# Editing a nanobody against a yeast ubiquitin-like domain

How does a binder grip a surface where greasy and charged groups sit side by side? This site, on a ubiquitin-like domain-containing protein from Saccharomycetales, combines strands bearing phenylalanines with lysines, an arginine and an acidic loop. Covering nonpolar groups can pay off, but burying a charge without a partner is costly.

Target sequence: MSEQPKEPKPETEHINIKVTDSSTDVFFKIKKTTQLKKVMDAFCKRTGKDHSALRFLYDGERIRDTDTPASLDIGDNDVIEAHTEQIGGALIY

The binder is a 123-residue nanobody, starting as: QVKLEESGGGSVQAGGSLRLSCAASGHISGYYDMGWFRQVPGKEREGVARINRGDGSTWYADSVRDRFTISQDNAKNTVYLQMNSLKLEDTAIYYCTLMSWSRDDVTEADVVWGQGTQVTVSS

Predicted starting complex, target first:
């Protein structure tokens, strides 16, 4: 016998995400409330790259330091892409 | 050292079924998931299914949801992937994975990969 939902307690689970720069894949376990700055910093530490030299994208959109999986609706097993910053975020003549 | 032994791959006609098995051996401590990724040569490796050892929760890629079922036998450190209603696009090398982590707020997972098993679906 199924019960019509009254919304249960919010999920507190960790999700699995992959961060990749096309040559290195790194998998992380994080909460949906974790600020993605921690993930991006950990990826940079793992790969030896400077965070300021990379931009991180989810579904083509740039991730900010204060974003979380919850704020971007990032789900379990989703992918974050790291790309080299072409001109440090600004076009300078 | 954790080792993964995969079995159950092979060839089958579309609409058919296969069951993959993956047994973990060695010392496994901490929290971990087991599951499968798959790869068509020349394409990106994609996640297929995963099961959490602790609470048994599962995840499936949308492309396999309702056709594939992952299950575990914790006494044997073994997971199974039942693949039903197989389609041509399911043809790939299937890699068993074990991902482990600590309780930290942000944990890079340690990933062990199996050697891969070929699944071929023909019309």
């Amino acid at each position: 016998m199924s019960e019509q939902p009254k919304e249960p307690k919010p999920e507190t689970e960790h999700i699995n995400i992959k961060v990749t720069d096309s040559s290195t894949d790194v998998f992380f376990k994080i909460k949906k409330t974790t600020q993605l700055k921690k993930v991006m910093d950990a990826f940079c530490k793992r790969t030896g790259k400077d965070h300021s030299a990379l931009r991180f994208l989810y579904d083509g959109e740039r991730i900010r330091d204060t974003d979380t999986p919850a704020s971007l609706d990032i789900g379990d097993n989703d992918v974050i892409e790291a790309h080299t910053e072409q001109i440090g975020g600004a076009l300078i003549y | 050292q954790v080792k993964l032994e995969e079995s159950g791959g092979g060839s089958v006609q579309a609409g058919g079924s296969l069951r993959l098995s993956c047994a973990a051996s060695g010392h496994i401590s901490g929290y971990y998931d087991m599951g499968w990724f798959r790869q068509v040569p020349g394409k990106e490796r994609e996640g297929v299914a995963r099961i959490n050892r602790g609470d048994g929760s599962t995840w499936y890629a949308d492309s396999v949801r309702d056709r594939f079922t992952i299950s575990q036998d914790n006494a044997k450190n073994t997971v199974y992937l039942q693949m039903n209603s197989l389609k041509l696009e399911d043809t790939a090398i299937y890699y068993c994975t074990l991902m482990s982590w600590s309780r930290d707020d942000v944990t890079e997972a340690d990933v062990v990969w199996g050697q891969g098993t070929q699944v071929t679906v023909s019309s």

Structures and outcomes alike are computed, so each verdict comes from a prediction and not an experiment. Numbering is sequential along each chain and follows no antibody scheme.

At the start, the binder's third variable loop, CDR3, runs along the target strand carrying Phe27 and Lys29, while CDR1 and CDR2 supply charged partners. Each trial edits the binder and is compared with the parent sequence, the best design so far.

## Trial 1: Arg50 to Lys

What happens when one positive CDR2 residue replaces another?

Result: The edit ranks higher and is carried forward. Like arginine, lysine forms a salt bridge with target Asp76 while lying near the like-charged target Lys29. Packing against target Asn16 is lost, and binder Val106 gains contact with target Phe28. That small readjustment may explain the gain.

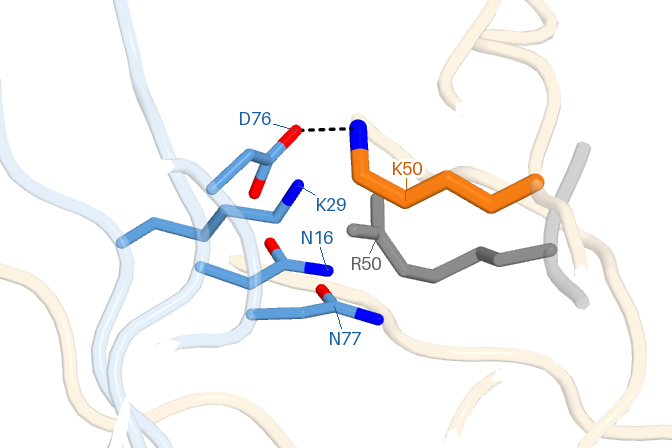
Arg50 to Lys near target Asn16, Lys29, Asp76 and Asn77, with old side chains gray, new ones orange and target residues blue. Only one of the repeated predictions is pictured each time, with dashes for its possible hydrogen bonds; a bond that most other predictions lack is treated as absent in the text.

## Trial 2: Tyr31 to Ile and Val111 to Tyr

Can CDR1 give up an aromatic ring while CDR3 gains one?

Result: The pair ranks far lower. In the parent sequence, binder Tyr31 rests against target Lys9 and Glu11, and binder Val111 against target Phe27. The model cannot place the variant reliably, and either edit could be responsible.

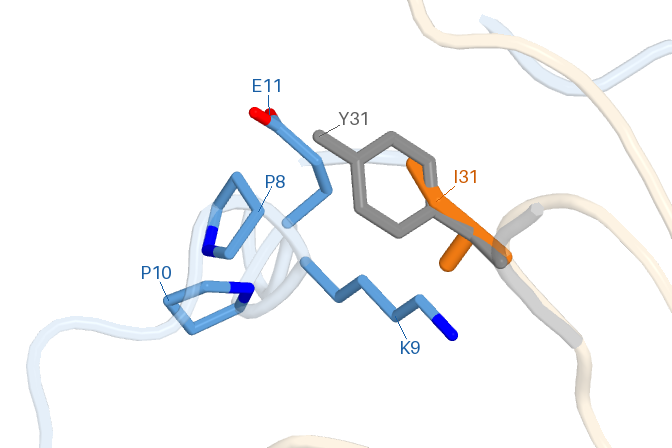
Tyr31 to Ile near target Pro8, Lys9, Pro10 and Glu11, with the variant overlaid on the earlier pose.

## Trial 3: Thr107 to Lys

How does a long, positive side chain fare in CDR3?

Result: The calculation strongly disfavors it. Binder Thr107 makes a backbone-to-backbone hydrogen bond with target Lys29, but the variant has no dependable pose. Lysine could make the same bond, so its length or charge may be the trouble on this lysine-rich surface.

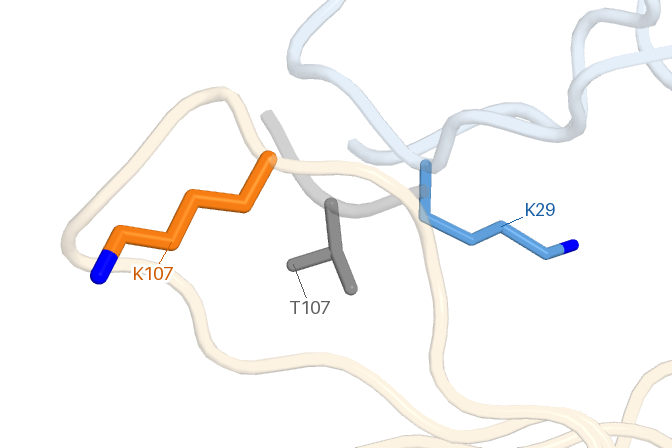
Thr107 to Lys beside target Lys29.

## Trial 4: Trp101 to Glu and Ala109 to Leu

What if CDR3 trades a ring for an acid and enlarges an alanine?

Result: Together the edits are expected to hurt greatly. Binder Trp101 lay against target Lys29, while binder Ala109 touched target Phe27 and bonded to its backbone. The new arrangement is uncertain, so the loss of the ring and the fit of leucine cannot be judged separately.

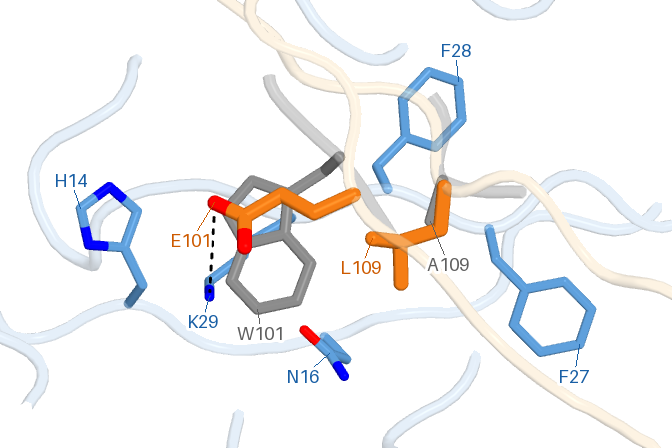
Trp101 to Glu and Ala109 to Leu near target His14, Asn16, Phe27, Phe28 and Lys29.

## Trial 5: Asp33 to Glu

Does lengthening an acid in CDR1 matter?

Result: This variant ranks far lower. Binder Asp33 forms a salt bridge with target Lys29, whereas glutamate yields no trustworthy pose. Because the charge is unchanged, the extra methylene probably puts it in an unsuitable place.

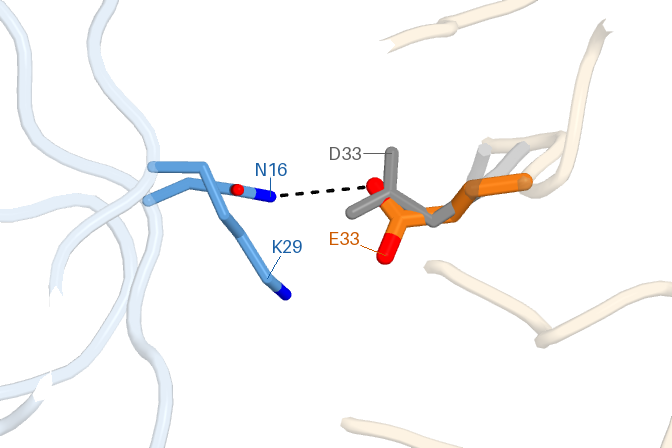
Asp33 to Glu near target Asn16 and Lys29.

## Trial 6: Asn52 to His and Ala109 to Phe

What do new rings in CDR2 and CDR3 bring?

Result: The combination is heavily disfavored. Binder Asn52 only grazed target Glu11, while binder Ala109 sat directly against target Phe27. Phenylalanine might crowd the paired strands, but an unresolved pose and a second edit leave that unproven.

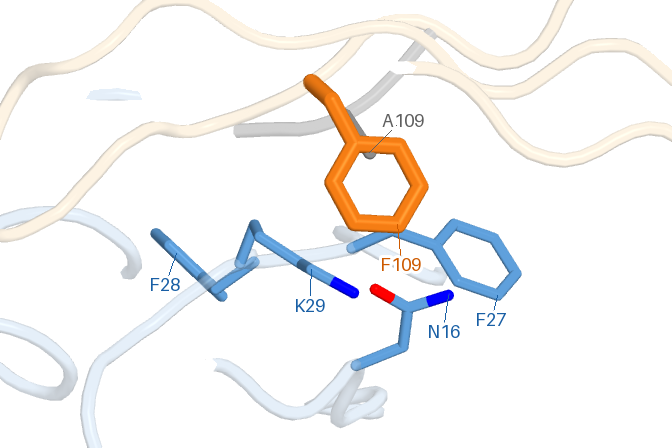
Ala109 to Phe near target Asn16, Phe27, Phe28 and Lys29.

## Trial 7: Tyr31 to Phe and Glu108 to Ile

How do less polar residues in CDR1 and CDR3 compare?

Result: They rank far lower, with no reliable pose. Binder Glu108 did two jobs, lying across target Val26, Phe28 and Arg46 and pairing with the arginine's charge. Isoleucine cannot supply that charge. Binder Tyr31 also loses its hydroxyl near target Lys9 and Glu11, so the cause is not isolated.

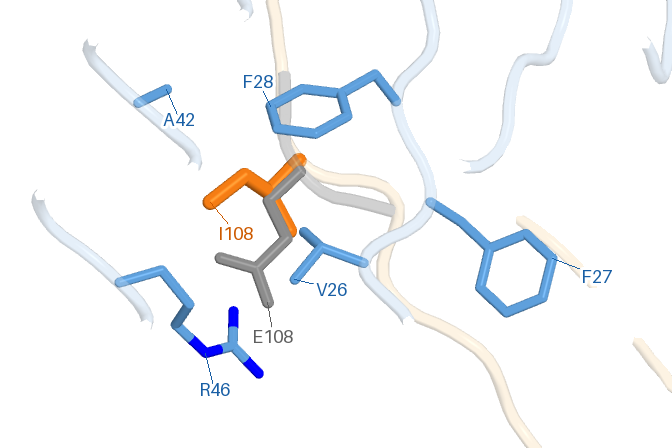
Glu108 to Ile near target Val26, Phe27, Phe28, Ala42 and Arg46.

## Trial 8: Asp33 to Asn

What if this CDR1 residue keeps its size but drops its charge?

Result: The edit is expected to hurt badly. Asparagine cannot form the salt bridge to target Lys29, and the model finds no convincing placement. Taken with the glutamate trial, this suggests that both charge and length matter.

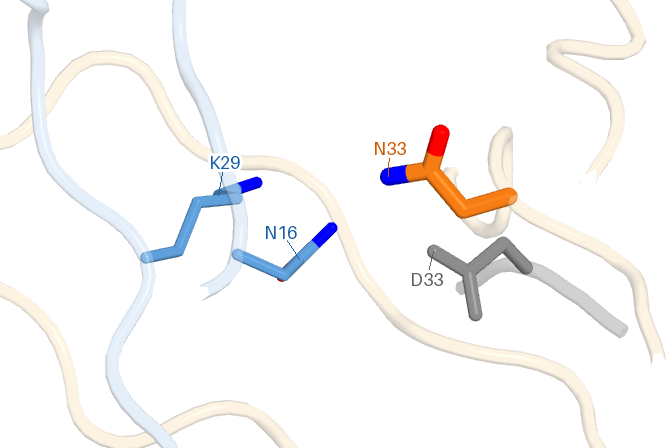
Asp33 to Asn near target Asn16 and Lys29.

## Trial 9: Trp101 to Tyr

How does a smaller aromatic residue do in CDR3?

Result: The calculation favors it, and it joins the parent sequence. Tyrosine still lies against target Lys29 and adds a hydrogen bond to target Glu11, although binder Trp59 loses one to the backbone of target Asp76. A compact ring with a polar tip may suit these charged surroundings.

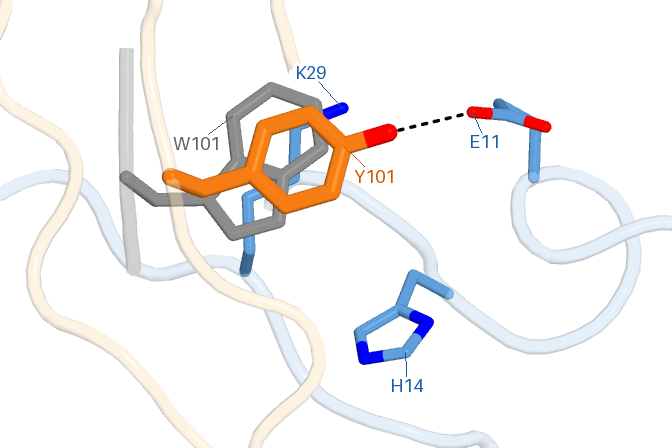
Trp101 to Tyr near target Glu11, His14 and Lys29.

## Trial 10: Thr107 to Ser and Ala109 to Ile

What follows from trimming one CDR3 side chain and enlarging another?

Result: The pair ranks higher, and both edits stay. The backbone bonds to target Lys29 and Phe27 persist. Where alanine touched only target Phe27, isoleucine also reaches Asn16, Phe28 and Lys29. Its branched shape suits a strand and plausibly fills spare room, though serine may contribute too.

Elsewhere, binder Asp33 gains a hydrogen bond to target Asn16, and binder Trp59 recovers its bond to target Asp76. Binder Asp105 loses a salt bridge with target Lys31, and binder Trp113 leaves target Phe27.

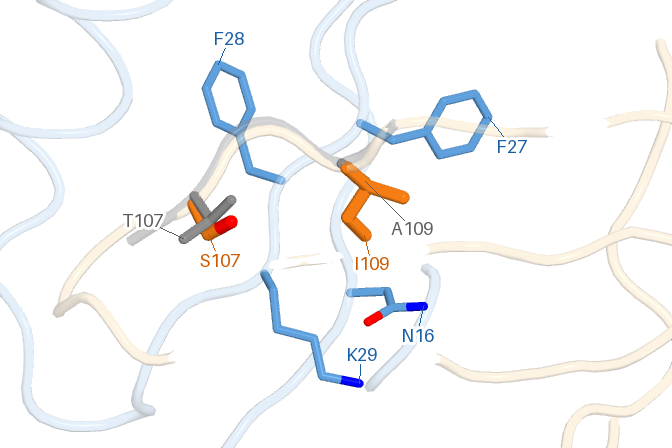
Thr107 to Ser and Ala109 to Ile near target Asn16, Phe27, Phe28 and Lys29.

## Trial 11: Lys50 to Arg and Arg53 to Ser

What if CDR2 regains one arginine and sheds another?

Result: These edits are expected to help and are both kept. By now lysine touches target Asn16 as well as pairing with target Asp76, and arginine does the same. Neither residue at binder position 53 makes lasting contact. The contacts do not explain the gain, nor does it show that arginine beats lysine.

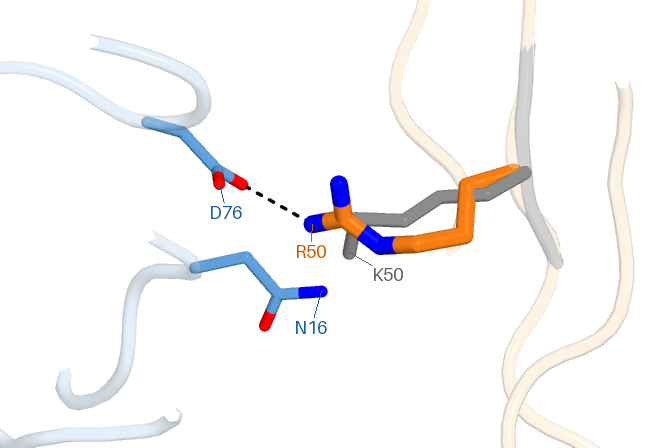
Lys50 to Arg near target Asn16 and Asp76, with the old binder overlaid on the new pose.

## Trial 12: Asp33 to Gln and Glu108 to Trp

Can neutral residues stand in for acids in CDR1 and CDR3?

Result: The variant ranks far lower. Glutamine hydrogen-bonds to target Asn16 but gives up the salt bridge with target Lys29. Tryptophan still covers target Val26, Phe28 and Arg46 and bonds to the backbone of Ala42, while binder Asp110 takes over pairing with Arg46. Binder Arg50 also no longer sits close to target Lys29. These compensations apparently fall short, and the earlier edits at position 33 make glutamine a suspect.

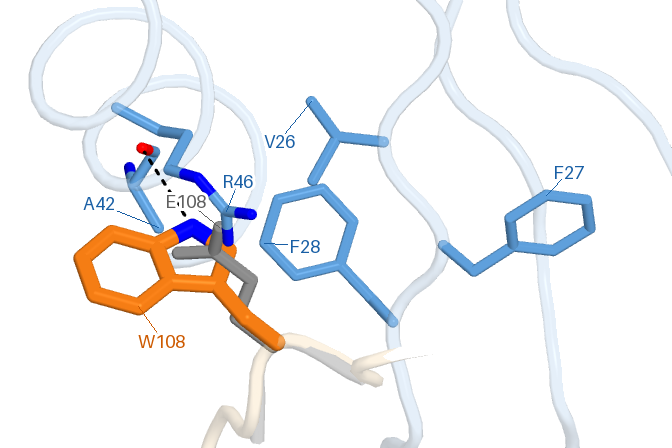
Glu108 to Trp near target Val26, Phe27, Phe28, Ala42 and Arg46.

## Trial 13: Arg50 to Lys and Ile109 to Phe

How does lysine in CDR2 combine with a ring in CDR3?

Result: The calculation strongly disfavors the pair. Both positions keep their partners, and binder Asp105 even gains a backbone bond with target Lys31, so the contacts offer no explanation. Since lysine served earlier, phenylalanine's bulk is the likelier cause, though it is not tested alone.

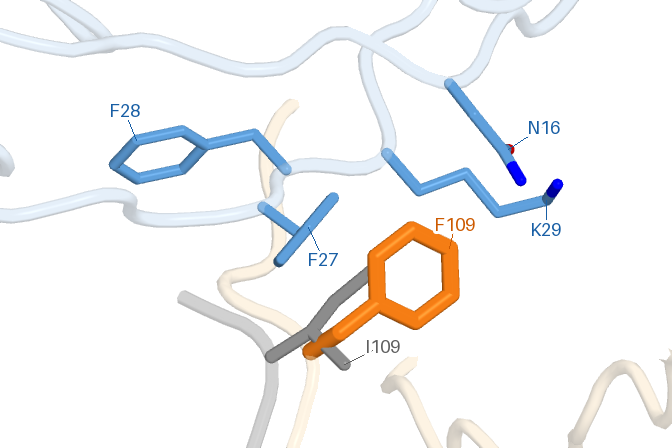
Ile109 to Phe near target Asn16, Phe27, Phe28 and Lys29.

## Trial 14: Arg50 to Gly and Asp105 to Glu

What if CDR2 loses a side chain while a CDR3 acid grows?

Result: This design ranks lower. Glutamate keeps the salt bridge with target Lys38 and adds packing against it and target Thr34. Glycine, however, abandons target Asn16 and the salt bridge with Asp76, a loss that may outweigh the added packing.

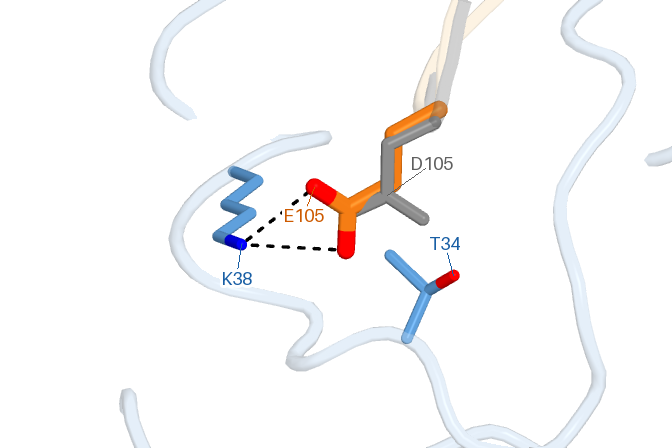
Asp105 to Glu near target Thr34 and Lys38.

## Trial 15: Arg50 to Tyr and Trp59 to Glu

How does CDR2 fare with a relocated ring and a new acid?

Result: The edits are expected to hurt severely. Tyrosine merely brushes target Asn77 and forms no salt bridge. Glutamate replaces a ring that covered target Asp76 and Asn77 with a negative charge beside Asp76, so attraction probably turns into repulsion. Binder Met99 also loses contact with target Phe27.

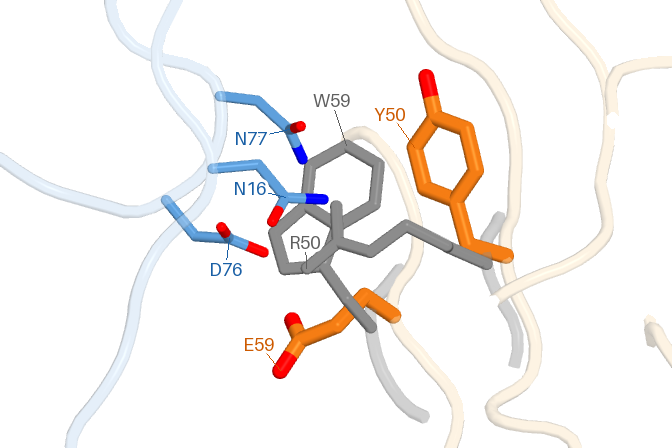
Arg50 to Tyr and Trp59 to Glu near target Asn16, Asp76 and Asn77.

## Trial 16: Tyr101 to Trp

What does the original CDR3 ring do in the current parent sequence?

Result: Tryptophan ranks far lower. Both rings lie against target Lys29, and tyrosine's earlier bond to target Glu11 is already absent in the parent sequence. Contacts therefore leave the gap unexplained, but the comparison has now favored tyrosine in both directions.

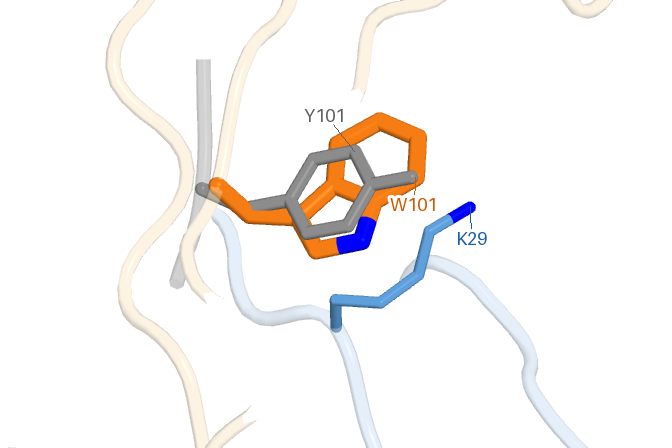
Tyr101 to Trp beside target Lys29.

## Trial 17: Gly30 to Ser and Arg103 to Pro

What comes of more conformationally restricted residues in CDR1 and CDR3?

Result: The pair is favored and carried forward. Neither position touches the target consistently, before or after. Binder Asp105 exchanges its salt bridge with target Lys38 for a backbone bond with target Lys31 and packing against Thr34. Binder Val106 gains target Thr34 and loses Phe28. Either edit may act indirectly, perhaps by shaping a loop.

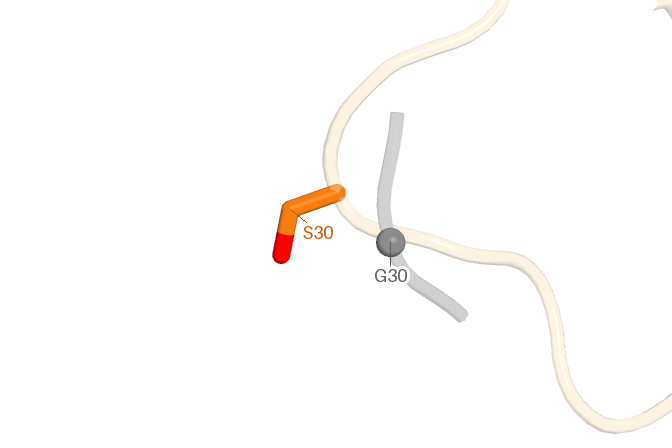
Gly30 to Ser, with no target residue close enough to be drawn.

## Trial 18: Asp104 to Tyr and Ser107 to Glu

What if CDR3 swaps an acid for a ring and gains an acid further along?

Result: The variant ranks far lower. Position 107 keeps its backbone bond with target Lys29, but tyrosine loses the backbone-mediated hydrogen bond that binder Asp104 made to target His14. Binder Asp105 and Val106 leave target Thr34, and the bond to target Lys31 disappears. The loop seems to shift, through either edit or both.

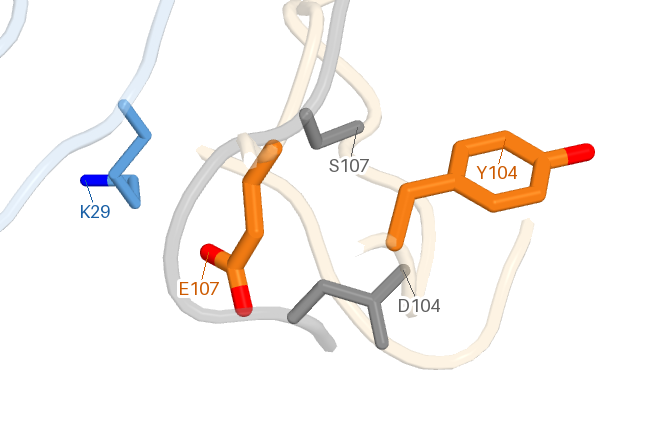
Asp104 to Tyr and Ser107 to Glu, with target Lys29 drawn.

## The design after the trials

The overall best comes from trial 17. It ranks far higher than the start and has a confidently predicted interface. Its new residues are Ser30, Ser53, Tyr101, Pro103, Ser107 and Ile109, with position 50 back at arginine.

Final sequence: QVKLEESGGGSVQAGGSLRLSCAASGHISSYYDMGWFRQVPGKEREGVARINSGDGSTWYADSVRDRFTISQDNAKNTVYLQMNSLKLEDTAIYYCTLMSYSPDDVSEIDVVWGQGTQVTVSS

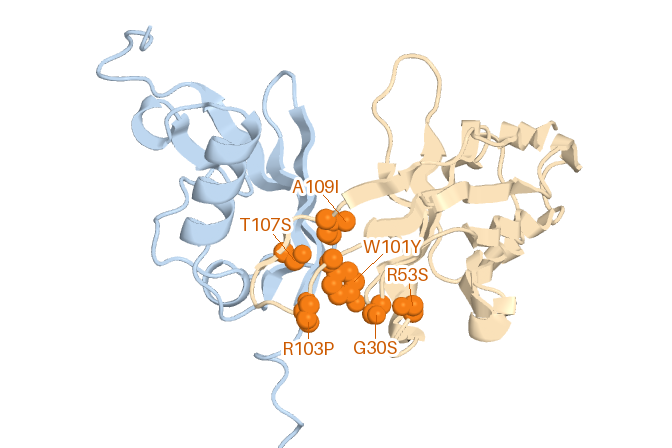
The final complex, with the target pale blue, the binder pale orange and side chains that differ from the start as orange spheres.

## What this target wants

The predictions favor a CDR3 that pairs with the target's strand, with binder positions 105, 107 and 109 bonding to the backbone of target Lys31, Lys29 and Phe27. The preferred design has a small serine at 107 and a branched isoleucine at 109. Binder Phe37, Met99 and Val111 help cover target Phe27, binder Val106 rests on target Ile30, Thr34 and Lys38, and tyrosine is favored over tryptophan at 101.

Around this core, the calculation favors matched charges: binder Asp33 for target Lys29, binder Glu108 for target Arg46, and arginine or lysine at binder position 50 for target Asp76, with binder Trp59 covering that loop.

The clearest changes to avoid are lengthening or neutralizing Asp33, putting lysine at 107 and returning to tryptophan at 101. Phenylalanine or leucine at 109, neutral residues at 50 or 108, and acids at 59 or 107 also accompany lower rankings, but only in paired edits, so those cautions are less certain.